Client: The target is a tetratricopeptide repeat protein from Bradyrhizobium diazoefficiens, and its site is mostly helical, with a few loop residues. The binder is an antibody Fv, numbered sequentially along each chain.

Target: MARTALDLLELEKLALGAMNAGHLKEAAALYAEIVALNPGWEHGAALYSLACCYEDLDELTSAEECYRRALSYEPESPTFIGGLASFLHLHGSQS

Starting design: VH: EVKLLESGPGLVQPSQTLSLTCTVSGFPLDVQKYSWVRQPPGKGLEWIAAIKRKSHTEYNSALKSRLSINRDTSKSQVFLKMNSLQTEDTAIYFCTRLSRRDGIAYWGPGTMVTVSS VL: DIQMTQSPPSLSASLGDKVTITCQASQDIFFAFAWYQQKPGKAPRQLIRYFAQPVLGTPSRFSGSGSGRDFSFSISNVASEDIASYYCLQDGPYLTFGAGTKLEIK

The predicted pose of the binder on its target:
Amino acid sequence: MARTALDLLELEKLALGAMNAGHLKEAAALYAEIVALNPGWEHGAALYSLACCYEDLDELTSAEECYRRALSYEPESPTFIGGLASFLHLHGSQS
Amino acid sequence: EVKLLESGPGLVQPSQTLSLTCTVSGFPLDVQKYSWVRQPPGKGLEWIAAIKRKSHTEYNSALKSRLSINRDTSKSQVFLKMNSLQTEDTAIYFCTRLSRRDGIAYWGPGTMVTVSS
Amino acid sequence: DIQMTQSPPSLSASLGDKVTITCQASQDIFFAFAWYQQKPGKAPRQLIRYFAQPVLGTPSRFSGSGSGRDFSFSISNVASEDIASYYCLQDGPYLTFGAGTKLEIK
């Protein structure tokens, strides 16, 4: 296993820990680091989790971007399709 | 770690207003989402209300006319008020934290509210 | 509002059985979906989140599956400590619990 893959597994454990602790800014920073190292980590699941963190942090432009990027990795994912659809329903593209 | 602790009056009379407080430790309150869930004795869980980012609120439609949820970030507290109490409002009331991805990740221990003469 | 139809309302199982609990939504679920265990006198405990991801400490005999409107929760190899009530939750426009399933060991 490559060193980068081991680093991503460790970062993911830290990101999940921050999520579970409710440390949303820390979780977002950790997921952003995962995405920077491998944008398609776990077939876009890291991007989806980052989108959720951004949405909870009221960073709506970044959240939408991350939802759409996750969907590009797994266009058939009911979760990624539904997540983007619900985001647009709740927050819209309205100004 | 996040800790949620409910406090309330215990026993109240019918027609009075219930006031519940949830004290939250470990986080800035203003960016997170919280909800209240109740459970009548021997019955299932019923979601009551949520407060979300920018203090947007959502209420159970059947209870909406009697409910108010608010927060005070300077005190790290979330509040629930319920007007016009009846005996069927007797329940354990739980404070919870919401996550967009995971739903209800954290529960307080709950506080019992009995509505009786 | 989304209605959640959880079935069955109660189960009686023998030790070692596999049991399955279902939740059916009145509309497609796009938000969070989770399963909870509640023992008497305790707050509910999240077992499965994000549709099918076990939380830390969830025994491997517990599993969730499903998408859209149809969701299942299974306990393989039922043990005596699994006596509890089980609930599904969806986070749609409003949060909705299933009515619950009480598991007993016969």
């Amino acid at each position: 296993m490559a060193r980068t893959a081991l680093d991503l597994l460790e970062l993911e454990k830290l990101a999940l820990g921050a999520m579970n602790a409710g440390h949303l800014k820390e979780a977002a920073a950790l997921y952003a680091e995962i995405v920077a190292l491998n944008p398609g980590w776990e077939h876009g699941a890291a991007l989806y989790s980052l989108a959720c963190c951004y949405e909870d942090l009221d960073e709506l432009t970044s959240a939408e971007e991350c939802y759409r990027r996750a969907l590009s990795y797994e266009p058939e994912s009911p979760t990624f399709i539904g997540g983007l659809a619900s985001f647009l329903h709740l927050h819209g593209s309205q100004s | 770690e996040v800790k949620l602790l409910e406090s309330g009056p215990g026993l109240v009379q019918p027609s009075q207003t219930l006031s519940l407080t949830c004290t939250v430790s470990g986080f800035p309150l203003d960016v997170q989402k919280y909800s209240w869930v109740r459970q009548p004795p021997g019955k299932g869980l019923e979601w009551i209300a949520a407060i979300k980012r920018k203090s947007h609120t959502e209420y159970n439609s059947a209870l909406k006319s009697r409910l108010s949820i608010n927060r005070d970030t300077s005190k790290s507290q979330v509040f629930l008020k319920m007007n016009s109490l009846q005996t069927e409002d007797t329940a354990i009331y739980f404070c919870t934290r919401l996550s967009r991805r995971d739903g209800i990740a954290y529960w307080g221990p709950g506080t019992m509210v009995t509505v009786s003469s | 509002d989304i209605q959640m139809t959880q079935s069955p309302p109660s189960l009686s199982a023998s030790l070692g059985d596999k049991v399955t609990i279902t939740c059916q939504a009145s509309q497609d679920i796009f938000f969070a979906f989770a399963w909870y265990q509640q023992k008497p006198g305790k707050a509910p405990r999240q077992l499965i989140r994000y549709f099918a991801q076990p939380v830390l400490g969830t025994p491997s005999r517990f599993s969730g599956s499903g998408s859209g409107r149809d969701f299942s929760f299974s306990i393989s190899n039922v043990a005596s400590e699994d006596i509890a009530s089980y609930y599904c939750l969806q986070d749609g426009p409003y949060l909705t619990f299933g009515a619950g399933t009480k598991l007993e060991i016969k």

Consultant: Every structure and outcome here is a computed prediction rather than a measurement. Each candidate is compared with the template, the best design so far.

Client: What about light F to L at position 31 and Y to R at position 50?

Consultant: The starting design has no reliable placement, so its contacts are unknown. This candidate ranks worse and is also unplaced, leaving no structural explanation.

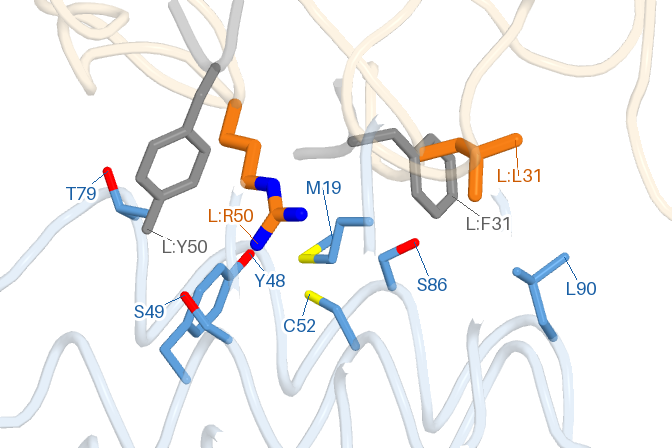
Light F to L at position 31 and Y to R at position 50, with old side chains gray, new ones orange and target residues, including Y48 and S86, blue. Dashes in these pictures mark polar contacts in a single prediction; the text goes by what most predictions agree on, which may be fewer bonds.

Client: And heavy F to V at position 27, K to R at position 33 and D to P at position 102?

Consultant: It comes out behind in the prediction, with no trustworthy contacts before or after.

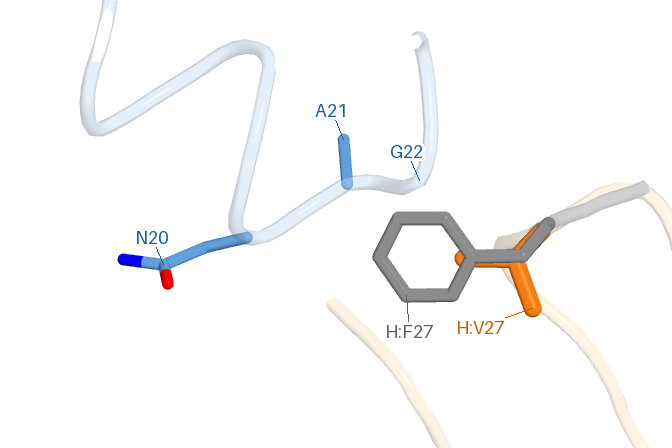
Heavy F to V at position 27, old binder overlaid on the new pose, with target N20, A21 and G22.

Client: Heavy V to Y at position 31, with light F to Y at position 51?

Consultant: The modelled interface improves greatly, and both mutations enter the template. Heavy Y31 lies against target L24, K25 and L57, hydrogen-bonding to the first two through their backbone. Light Y51 only grazes target P78, so heavy Y31 plausibly matters more, though neither is tested alone.

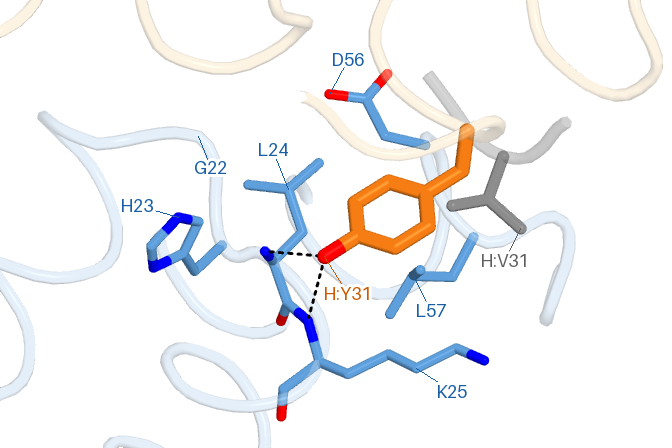
Heavy V to Y at position 31, with target L24, K25 and L57.

Client: Heavy K to R at position 52, R to N at position 53 and I to S at position 104?

Consultant: Only R53 has steady contacts, with target L57 and D58. Predicted binding is much weaker, and the placement becomes uncertain. The other two positions might support loop shape.

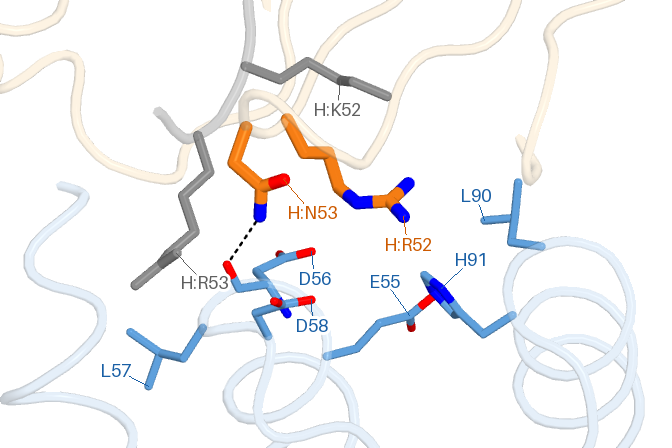
Heavy K to R at position 52 and R to N at position 53, with target L57 and D58.

Client: How about heavy Q to Y at position 32 and R to P at position 100, plus light Y to F at position 50?

Consultant: Q32 hydrogen-bonds to target G22's backbone, R100 forms a salt bridge with target E55, and Y50 hydrogen-bonds to target Y48. The candidate ranks far worse, without a dependable pose, probably because several polar anchors change together.

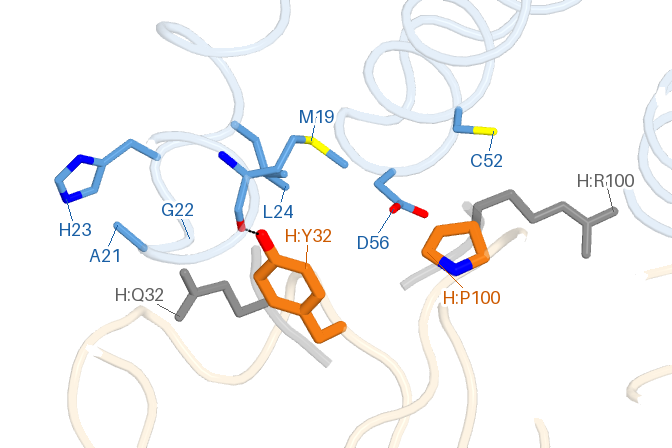
Heavy Q to Y at position 32 and R to P at position 100, with target G22, C52 and D56.

Client: Heavy F to V at position 27 and light A to Y at position 32?

Consultant: The originals brush target H23 and S86, respectively. The modelled interface deteriorates. Both replacements make fuller contact, but heavy Y31 and R97 lose hydrogen bonds to the target backbone, which may outweigh that gain.

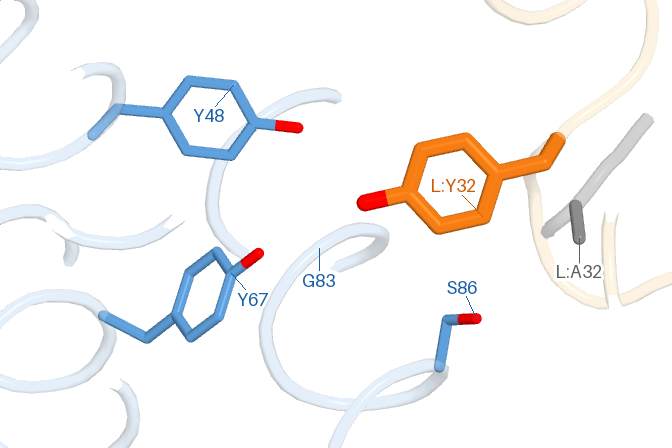
Light A to Y at position 32, with target Y48 and S86.

Client: Light F to Y at position 30, F to G at position 31 and Q to E at position 53?

Consultant: F30 touches target H89, F31 covers target I81, G82 and A85, and Q53 hydrogen-bonds to target T79. This comes out far behind in the prediction. Y30 moves to target G82 and S86, while G31 and E53 disengage, likely loosening the light chain's hold.

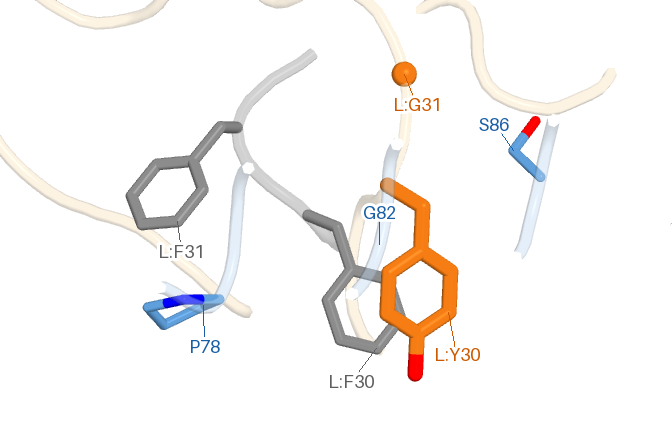
Light F to Y at position 30 and F to G at position 31, old binder overlaid on the new pose, with target G82 and S86.

Client: Heavy G to D at position 26, S to Y at position 99 and Y to F at position 106?

Consultant: G26 has no steady partner, S99 grazes target D56, and Y106 hydrogen-bonds to target N20. The set is predicted to diminish binding sharply. No credible pose remains; crowding at 99 or the missing hydroxyl at 106 could contribute.

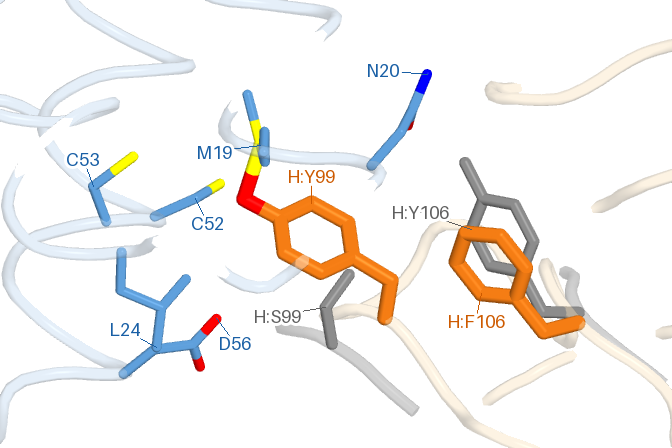
Heavy S to Y at position 99 and Y to F at position 106, with target N20 and D56.

Client: What of heavy G to Q at position 26 and R to Y at position 101?

Consultant: R101 rests against target M19 and C52. The candidate ranks far worse and cannot be placed reliably. Perhaps a rigid ring fits poorly where flexible arginine lies.

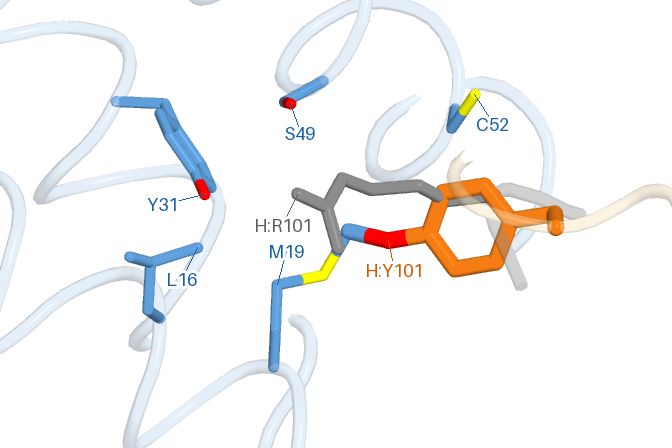
Heavy R to Y at position 101, with target M19 and C52.

Client: Heavy K to V at position 33 and light F to Y at position 30?

Consultant: K33 forms a salt bridge with target D56, and F30 meets target H89. Predicted binding is far weaker, with no settled pose. Losing the charge pair is a plausible cause.

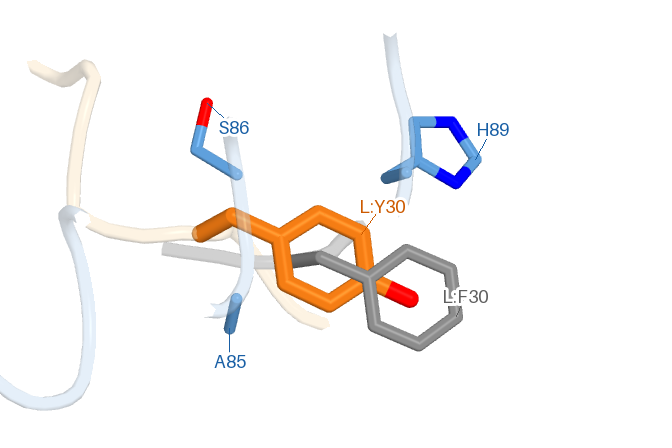
Light F to Y at position 30, with target A85, S86 and H89.

Client: Heavy R to N at position 53, with light F to Y at position 31 and G to L at position 92?

Consultant: R53 touches target L57 and D58, F31 covers target I81, G82 and A85, and G92 lacks steady contact. This ranks better and becomes the template. N53 hydrogen-bonds to target D58, light Y31 keeps target I81 and G82, and L92 reaches target S86, H89 and L90. The added bond and nonpolar surface may both help.

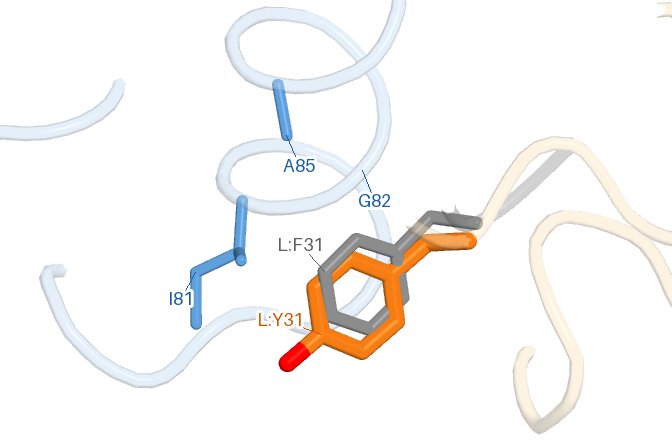
Light F to Y at position 31, with target I81, G82 and A85.

Client: Heavy F to W at position 27 and Y to E at position 31, plus light F to L at position 30?

Consultant: F27 skims target H23, heavy Y31 spans target H23 to K25 and L57, and F30 contacts target A85 and H89. The modelled interface deteriorates markedly. W27 reaches target N20 and A21, and E31 keeps the backbone bonds, but E31 covers only target K25 and L30 disengages. Lost aromatic packing seems costly.

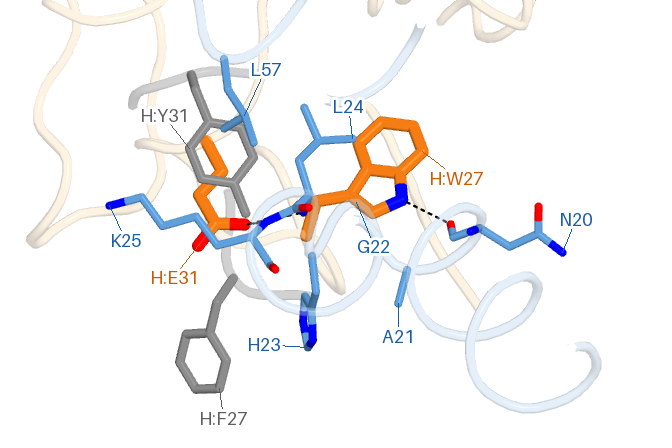
Heavy F to W at position 27 and Y to E at position 31, with target A21, L24 and K25.

Client: Heavy I to T at position 104, with light Y to G at position 31 and Y to T at position 51?

Consultant: I104 has no steady target partner, while the tyrosines cover target P78, I81 and G82. It ranks far worse, with uncertain placement. Removing both rings may strip away useful packing.

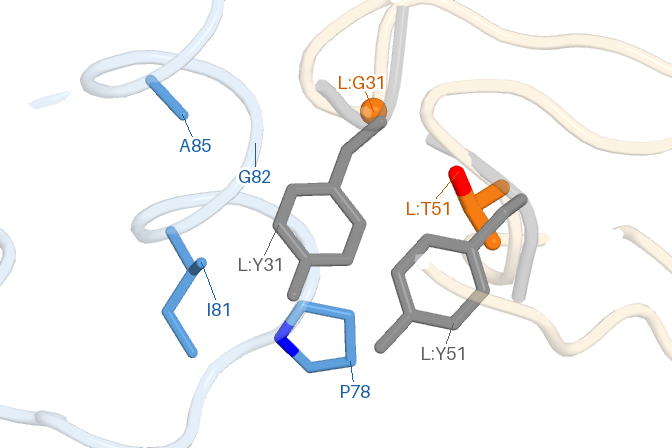
Light Y to G at position 31 and Y to T at position 51, overlaid on the earlier pose, with target P78 and I81.

Client: Heavy K to S at position 33 and R to Y at position 97, plus light Y to F at position 50?

Consultant: K33 pairs with target D56, R97 bonds to the backbone of target N20 and A21, and Y50 bonds to target Y48. Predicted binding is much weaker. F50 still touches target Y48 and T79, but those polar links all vanish, which likely explains the drop.

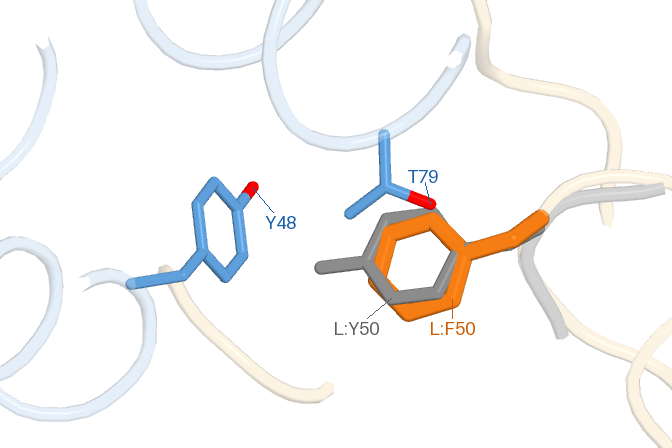
Light Y to F at position 50, old binder overlaid on the new pose, with target Y48 and T79.

Client: Heavy H to R at position 56, with light Y to N at position 31 and L to W at position 95?

Consultant: Of these, only light Y31 steadily touches the target, at I81 and G82. The combination is predicted to boost binding and becomes the template. R56 forms a salt bridge with target D58, N31 grazes target P78, and W95 makes no lasting contact. The charge pair may help, but it is not isolated.

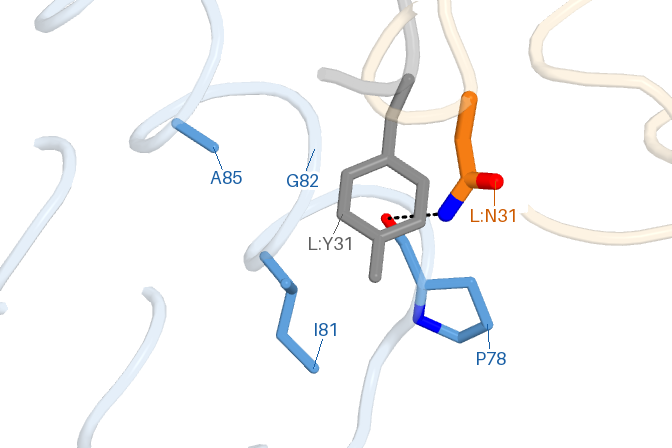
Light Y to N at position 31, with target P78, I81 and G82.

Client: Heavy K to R at position 52 and light N to Y at position 31?

Consultant: K52 lacks steady contact, and N31 brushes target P78. The candidate comes out behind in the prediction. Tyrosine regains target I81 and G82, while R52 stays unengaged. Heavy R101 and Y106 lose hydrogen bonds to target Y31 and N20, possibly the greater cost.

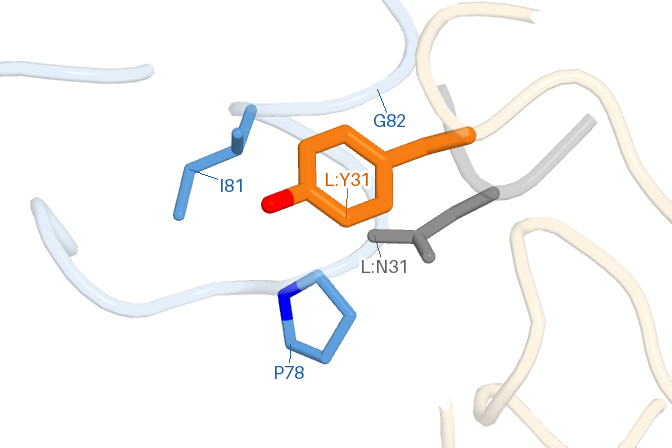
Light N to Y at position 31, with target P78, I81 and G82.

Client: And those same two mutations with light A to V at position 32?

Consultant: A32 has no steady contact in the template. This ranks worse. R52 reaches target L90, light Y31 meets target P78 and I81, and V32 meets target G82 and S86. However, the pose shifts and heavy Y31 loses contacts along target H23 to K25, apparently a poor trade.

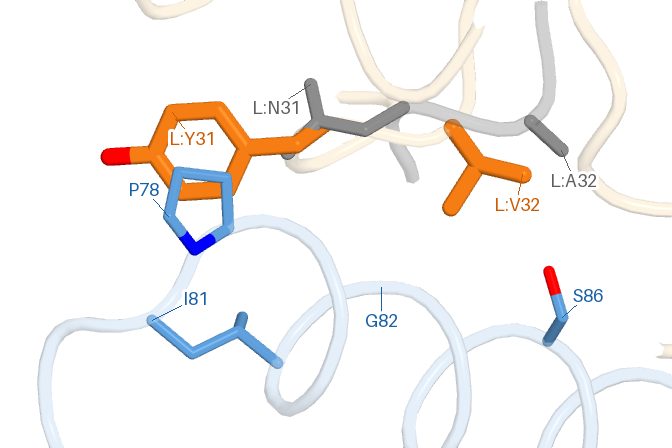
Light N to Y at position 31 and A to V at position 32, with target P78, I81 and S86.

Client: Which design is best overall?

Consultant: The template carrying heavy Y31, N53 and R56 with light N31, Y51, L92 and W95. It ranks far better than the start, with a confidently predicted interface.

Final design: VH: EVKLLESGPGLVQPSQTLSLTCTVSGFPLDYQKYSWVRQPPGKGLEWIAAIKNKSRTEYNSALKSRLSINRDTSKSQVFLKMNSLQTEDTAIYFCTRLSRRDGIAYWGPGTMVTVSS VL: DIQMTQSPPSLSASLGDKVTITCQASQDIFNAFAWYQQKPGKAPRQLIRYYAQPVLGTPSRFSGSGSGRDFSFSISNVASEDIASYYCLQDLPYWTFGAGTKLEIK

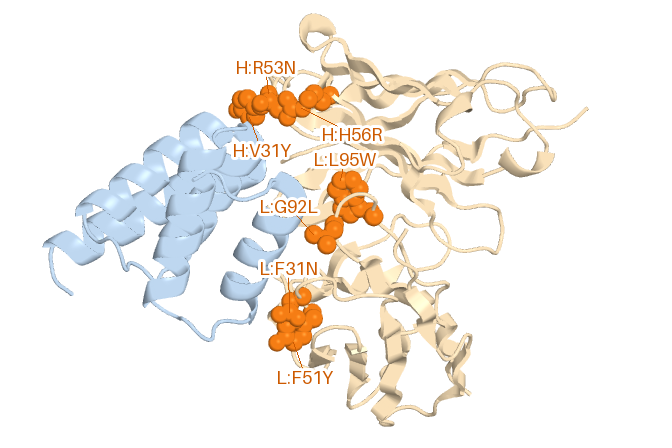
The final complex, with the target pale blue, the binder pale orange and side chains that differ from the start as orange spheres.

Client: What does this target want from a binder?

Consultant: The predictions favor tyrosine at heavy 31, against target H23 to K25 and L57. They favor positive side chains at heavy 33, 56 and 100, facing target D56, D58 and E55, respectively. Heavy Q32, R97 and Y106 supply hydrogen bonds to the target backbone from N20 to G22, and heavy R101 lies along target M19 and C52.

On the light chain, they favor tyrosine at 50 for target Y48, rings at 30 and 51 for target H89 and P78, and leucine at 92 for target L90. They disfavor removing the salt bridges, placing glycine at light 31, or adding bulk at light 32 at the expense of heavy-chain hydrogen bonds. Because the mutations come in groups, each single-position preference remains an inference.